Substitutions in a minibinder directed at a YgjP-like metallopeptidase domain

The target was a YgjP-like metallopeptidase domain-containing protein from Candidatus Uhrbacteria, or possibly one domain of it: MWWSMSHVDLTSIPIRYSSRAKRMSIKVESDGGWEVIIPQKSKLSRTAIHRFVEQHEEWISTQIARAKQRKPKQSLIHQGISRIQIEKQTRKVVDTHIAYFCQERFFSINKVTVRNYKAQWGSCSKQFHLTFHYKLSLLPESLSRYVVAHELCHTVHFNHSKSFWEFLETMYPGSKRHRKELRQFGL

The starting design was a minibinder of 91 residues: MSIKEFFESKGFIFVYEKEEEGKIVYSYYIPGAQVRVSVYSSGDVYAIVKRPKKIKGLKDKYKKLDKRTYQFYTKSLEKALEFVEEVLSKA

In silico complex, binder last:
């Protein structure tokens, strides 16, 4: 009964034409919805689209299943503490975690700032400016340390290459688990 | 002025103080610089300053470990701290 595990209906493929798309691709949304995105000026046949989806059917089904099983994100609330106080706490937490990692090696760090990002916990520029979300101090310590480790790794490996992930695991063991846990918190 | 007083007065964050064979190593961090000062039992001092930006005006004065890292070996703590201060000022 292997075929009964498919979540993809090949007779009803959702298609969206996009003026910004450069190639045909498949997008799976966080709610399990999916669609094929096609460049608006392309002349792709229905047969070519159908074959593309069929070739990726197992992947699409897996992504839909994962999306439907995803738990709602946890919201971080700062009750009784002003935003200015949380920013101060976050700067102290970040500095502490940086010093922790500096015990093992030098890192190139030019500037450290805290801001209200919309959708990310931190960033690292090519000029070694590290920036962190002001709510970082509201995370469990292991996760705030993971975010700092992640941005410190960008001072050595700018892209999320295999080398980046290997280095991150060396710096802070259990990085895969921390990354998964961090996804459970909303900004 | 002690090593601790020197770095704390400049707002550095303590990283570690570690006794190693024949020396004590002091490590400090601030955004823009990481510093190590090794004080040997002989009284000799070895200092390393790493800056994330290329350091100008020091090329021939102090020996480099790399283009962003300067080192200085001396028999005087005061001169080692003067070296640190000079590299910090050239940002």
């Amino acid at each position: 009964m292997w075929w009964s595990m498919s979540h993809v209906d090949l007779t009803s493929i959702p298609i969206r034409y996009s003026s910004r798309a450069k190639r045909m691709s498949i997008k799976v949304e966080s709610d399990g919805g999916w669609e094929v995105i096609i460049p608006q000026k392309s002349k792709l046949s229905r047969t070519a689209i159908h074959r593309f989806v069929e070739q990726h059917e197992e992947w699409i089904s897996t992504q839909i299943a994962r999306a439907k099983q995803r738990k709602p994100k946890q919201s971080l609330i700062h009750q009784g503490i002003s935003r200015i106080q949380i920013e101060k706490q976050t700067r102290k937490v970040v500095d502490t975690h940086i010093a922790y990692f500096c015990q093992e090696r030098f890192f190139s760090i030019n500037k450290v700032t805290v801001r209200n990002y919309k959708a990310q916990w931190g960033s690292c520029s090519k000029q070694f400016h590290l920036t962190f979300h002001y709510k970082l101090s509201l995370l469990p310590e292991s996760l705030s340390r993971y975010v700092v480790a992640h941005e410190l790794c960008h001072t050595v490996h700018f892209n999320h290459s295999k080398s980046f992930w290997e280095f991150l695991e060396t710096m802070y063991p259990g990085s895969k688990r921390h990354r998964k846990e961090l996804r459970q918190f909303g900004l | 002025m002690s090593i601790k007083e020197f770095f704390e007065s400049k707002g550095f964050i303590f990283v570690y103080e570690k006794e190693e064979e024949g020396k004590i190593v002091y490590s400090y961090y601030i955004p823009g610089a990481q510093v190590r000062v090794s004080v040997y039992s002989s009284g000799d001092v070895y200092a390393i300053v790493k800056r994330p930006k290329k350091i100008k005006g020091l090329k021939d004065k102090y020996k480099k470990l790399d283009k962003r890292t300067y080192q200085f070996y001396t028999k005087s703590l005061e001169k080692a701290l003067e070296f640190v201060e000079e590299v910090l000022s050239k940002a």

All structures and effects on binding were predicted rather than measured, and may be mistaken.

The first variant changed binder tyrosine 29, a strand residue lying against target Ile98 and Ile109, to glutamate. This was predicted to destabilize the complex greatly. No reliable binding arrangement emerged, probably because a charge is costly to bury against two isoleucines.

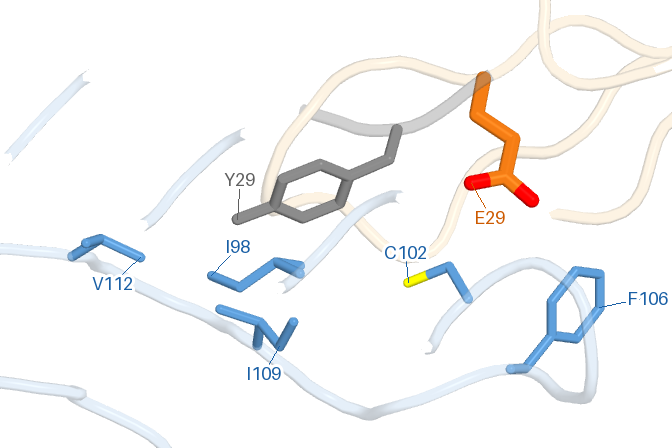
Tyrosine 29 (gray) to glutamate (orange), overlaid on the parent pose, with target residues including Ile98 and Ile109 in blue. In every panel, a dashed line is a polar contact in that particular model; the description keeps to bonds found in a majority of the models.

The next variant combined glycine 32 to serine, arginine 36 to lysine and lysine 50 to tyrosine. The loop glycine made backbone hydrogen bonds with target Ile109 and Asn110, and both basic residues touched target Phe106. Strong destabilization was predicted, and the binder could not be placed with confidence. The loop may need glycine's conformational freedom, although that substitution was not isolated.

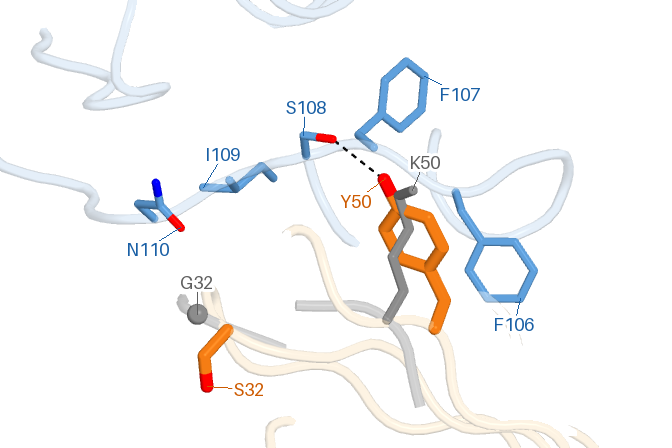
Lysine 50 to tyrosine and glycine 32 to serine, beside target Phe106 through Asn110.

Valine 15 to alanine, tyrosine 29 to histidine and proline 52 to tyrosine were tried together. On the target, the valine touched Ala99, Cys102 and Gln103, the tyrosine both isoleucines, and the proline Ser108, Ile109, Asn110 and Phe128. The combination was predicted to destabilize the complex severely. It left no dependable pose, perhaps because several nonpolar contacts were disturbed at once.

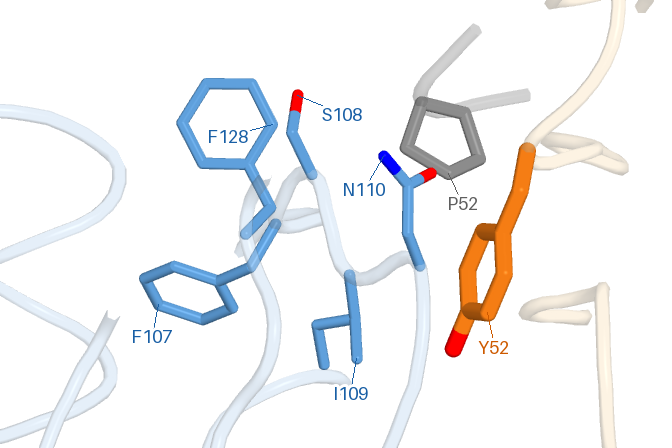
Proline 52 to tyrosine, beside target Ser108, Asn110 and Phe128.

Valine 15 to lysine altered the first binder strand where it met Ala99, Cys102 and Gln103 of the target helix. The prediction was a large loss of stability, with no settled interface. A long, charged side chain presumably fitted poorly where compact valine had sat.

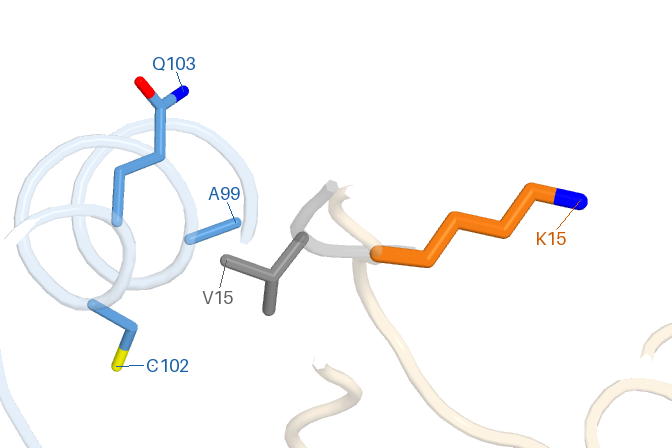
Valine 15 to lysine, overlaid on the parent pose near target Ala99, Cys102 and Gln103.

Another variant joined valine 15 to threonine, facing that helix, with proline 31 to serine and glutamine 34 to leucine. The proline touched target Val112, while the glutamine lay against target Cys102 and Phe106 and hydrogen-bonded to the Phe107 backbone. Together they were predicted to destabilize the complex greatly, and the binder's position became uncertain. Leucine's side chain cannot form that hydrogen bond, but either of the new hydroxyl groups could also have contributed.

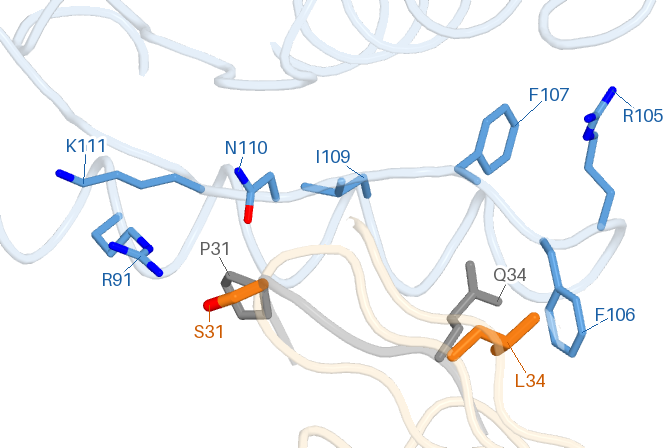
Glutamine 34 to leucine and proline 31 to serine, overlaid on the parent pose near target Phe106, Phe107 and Ile109.

Tyrosine 29 to alanine removed the ring that covered target Ile98 and Ile109. The complex was predicted to be much less stable and had no well-defined geometry. Since alanine adds no charge, the loss of hydrophobic bulk seemed sufficient to cause this.

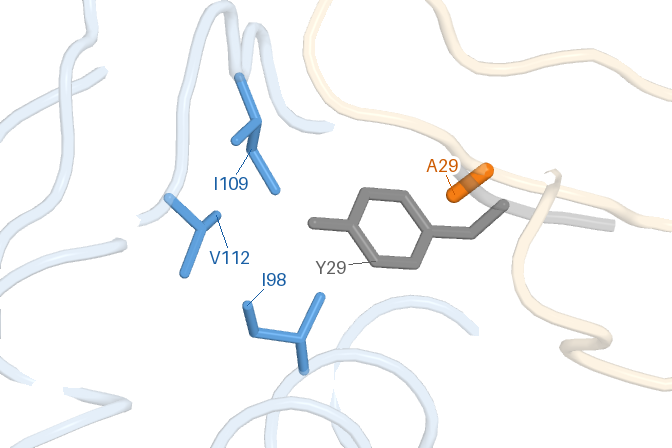
Tyrosine 29 to alanine, beside target Ile98, Ile109 and Val112.

Proline 52 to tyrosine was then tested alone, in the binder loop touching target Ser108, Ile109, Asn110 and Phe128. It was predicted to destabilize the complex. The tyrosine kept those partners and reached target Gln127, hydrogen-bonding to its backbone, but binder Ile48 lost contact with target Phe106. The larger ring may have shifted the binder at a cost exceeding the gain.

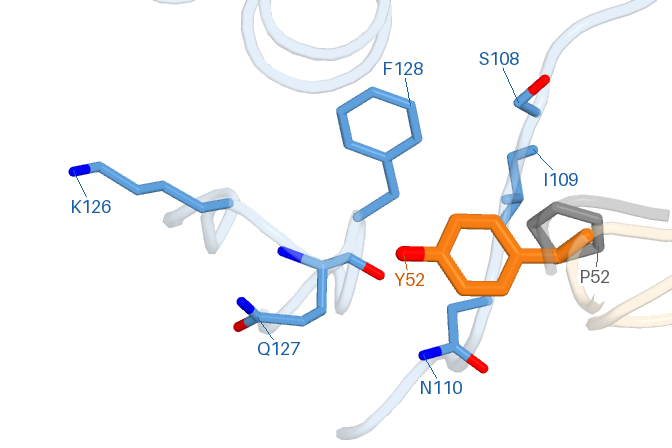
Proline 52 to tyrosine, beside target Ser108, Gln127 and Phe128.

Tyrosine 29 to histidine, also alone, put a different ring opposite target Ile98 and Ile109. Severe destabilization was predicted, and no trustworthy pose was found. Histidine, though aromatic, was probably too small and polar for this patch.

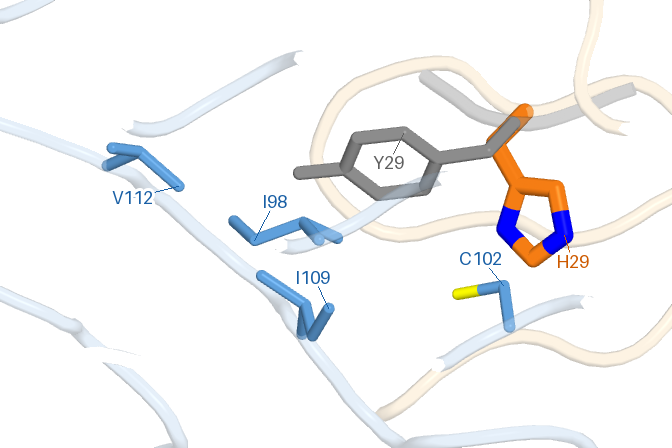
Tyrosine 29 to histidine, overlaid on the parent pose near target Ile98 and Ile109.

Tyrosine 29 to phenylalanine, at the same patch, accompanied isoleucine 48 to tyrosine and lysine 50 to arginine, both at strand positions touching target Phe106. This variant was predicted to destabilize the complex strongly. In the binder, Phe29 retained both isoleucine contacts and Arg50 still met target Phe106, but Tyr48 had no lasting partner. Binder Gln34 also exchanged its packing against target Cys102 for Phe107. The bulkier residue at position 48 was a plausible but unproven cause.

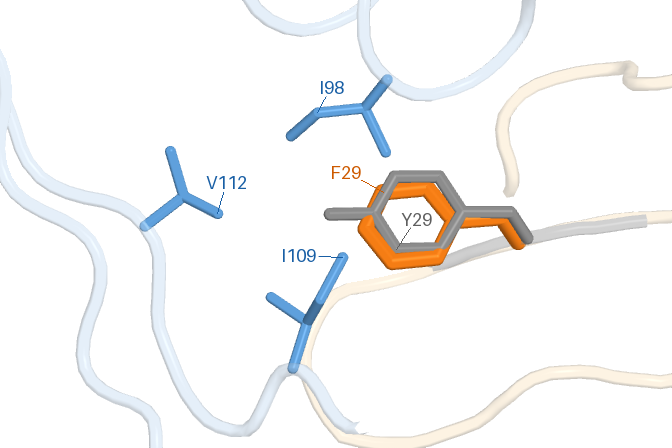
Tyrosine 29 to phenylalanine, beside target Ile98, Ile109 and Val112.

Valine 15 to asparagine introduced an amide where the binder touched target Ala99, Cys102 and Gln103. Predicted stability fell sharply, and the binder found no clear placement. Asparagine is neutral and near valine in size, which suggested that the site depended on nonpolar character or on valine's preference for strands.

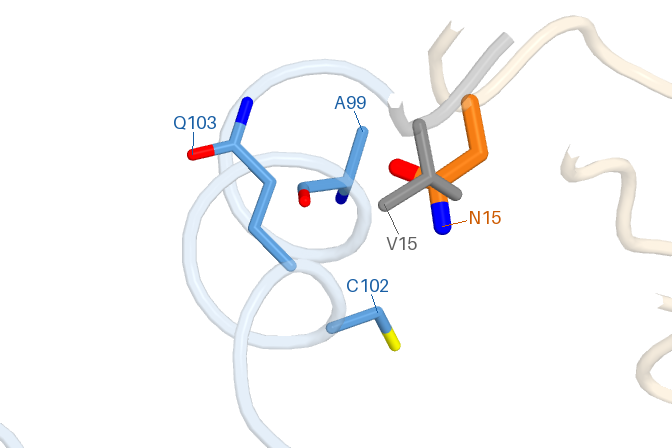
Valine 15 to asparagine, beside target Ala99, Cys102 and Gln103.

Tyrosine 16 to phenylalanine removed a hydroxyl from the neighboring binder residue, which rested on target Gln103. The substitution was predicted to stabilize the complex and entered the parent sequence. The ring kept the same partner, so the contacts did not explain the gain; a lower cost of shedding water was one possibility.

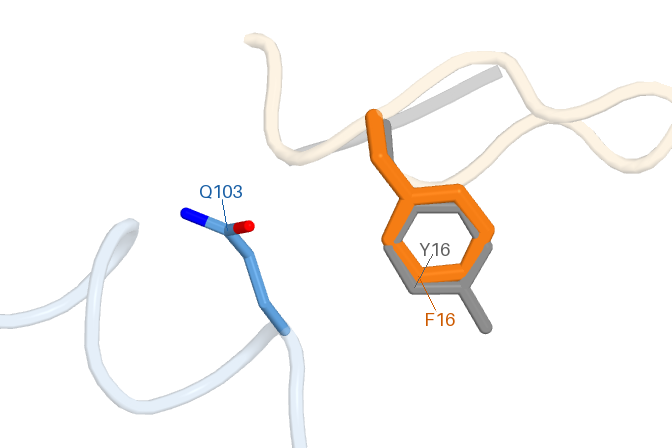
Tyrosine 16 to phenylalanine, beside target Gln103.

In this new parent sequence, lysine 50, which touched target Phe106 and Phe107, was changed to histidine. A more stable complex was predicted, and the substitution was carried forward. Binder His50 gave up target Phe107 but stayed against Phe106 and hydrogen-bonded to Ser108. A compact polar ring probably suited this pairing of aromatic and hydroxyl partners better than flexible lysine.

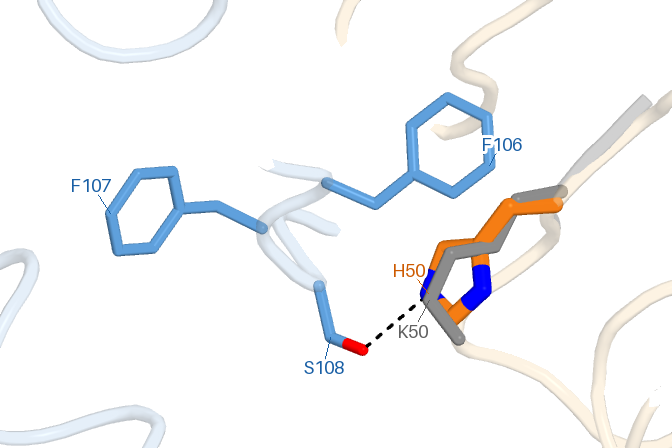
Lysine 50 to histidine, beside target Phe106, Phe107 and Ser108.

Proline 52 to alanine was next combined with lysine 54 to proline and aspartate 66 to glutamate. Of the original residues, only the proline touched the target consistently, at Ser108, Ile109, Asn110 and Phe128. The set was predicted to stabilize the complex, and all three substitutions joined the parent sequence. Binder Ala52 kept those contacts except Phe128, while Pro54 and Glu66 made no persistent ones. Binder Gln34 lost the hydrogen bonds it had made in the parent to the backbone of target Cys102 and Arg105. The contacts thus offered no explanation, and no single substitution could be credited, although the loop may have taken a more favorable shape.

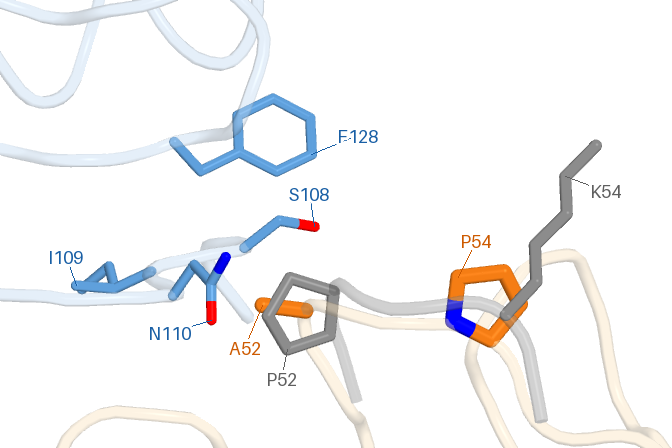
Proline 52 to alanine and lysine 54 to proline, with target Ser108, Asn110 and Phe128.

Glutamine 34 to lysine replaced the binder amide that lay against target Cys102 and Phe106 and bonded to the Phe107 backbone. It was predicted to destabilize the complex greatly, leaving no credible arrangement. Unlike glutamine, lysine's charged side chain cannot accept a hydrogen bond, and it was probably harder to bury here.

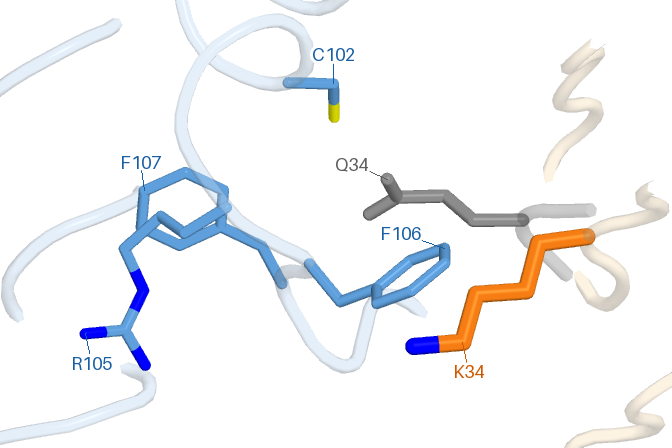
Glutamine 34 to lysine, beside target Cys102, Phe106 and Phe107.

Glutamine 34 to tryptophan, at that same site, came with histidine 50 to leucine and alanine 52 to phenylalanine. The histidine had engaged target Phe106 and Ser108, and the alanine Ser108 through Asn110. The predicted destabilization was large, and the interface could not be defined. Lost hydrogen bonds and crowding by two large rings were both possible causes.

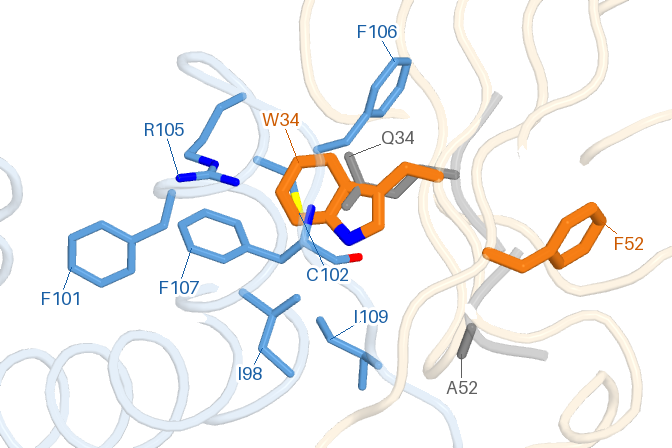
Glutamine 34 to tryptophan and alanine 52 to phenylalanine, overlaid on the parent pose near target Cys102, Phe106 and Ile109.

Valine 15 to proline altered the binder's contact with target Ala99, Cys102 and Gln103. This was predicted to destabilize the complex severely. Pro15 made no sustained contact, although binder Gln34 gained packing against target Phe107 and binder Arg36 bonded to the target's Gln103 backbone. Proline lacks a backbone amide hydrogen and may have distorted the strand.

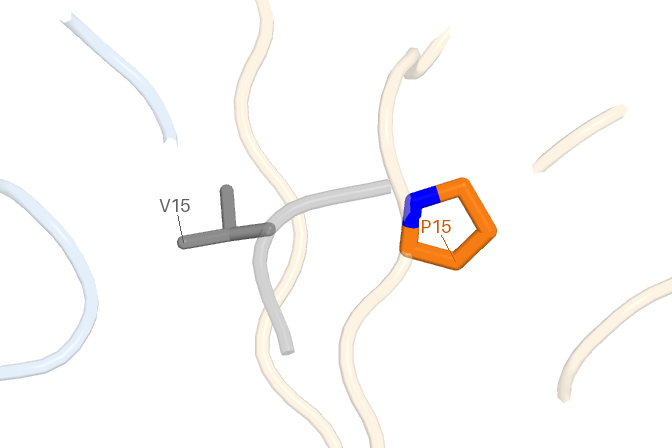
Valine 15 to proline, with the parent binder overlaid on the variant's pose.

The best design carried tyrosine 16 to phenylalanine, lysine 50 to histidine, proline 52 to alanine, lysine 54 to proline and aspartate 66 to glutamate. Its complex was modelled with confidence and predicted to be far more stable than the starting one. Its sequence was: MSIKEFFESKGFIFVFEKEEEGKIVYSYYIPGAQVRVSVYSSGDVYAIVHRAKPIKGLKDKYKKLEKRTYQFYTKSLEKALEFVEEVLSKA

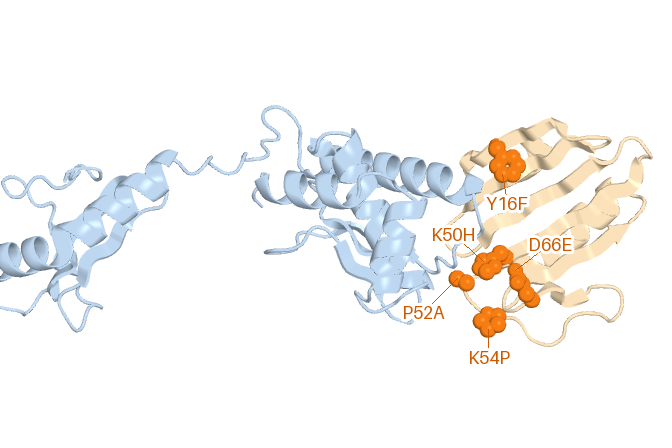
The final complex, with the target pale blue, the binder pale orange and the substituted side chains as orange spheres.

Overall, the predictions favored a binder with nonpolar side chains against the target helix: compact valine at position 15, phenylalanine at 16 on target Gln103, and a large aromatic at 29 spanning target Ile98 and Ile109. Around target Phe106, the favored design grouped binder Gln34, Arg36, Ile48 and His50, with the glutamine and histidine also hydrogen-bonding to the target loop. Small binder residues lined the rest of that loop, with Gly32 bonded to the backbone of target Ile109 and Ala52 alongside, though neither was tested in isolation. The single substitutions argued against lysine, asparagine or proline at 15, small or strongly polar residues at 29, lysine at 34 and a bulky tyrosine at 52.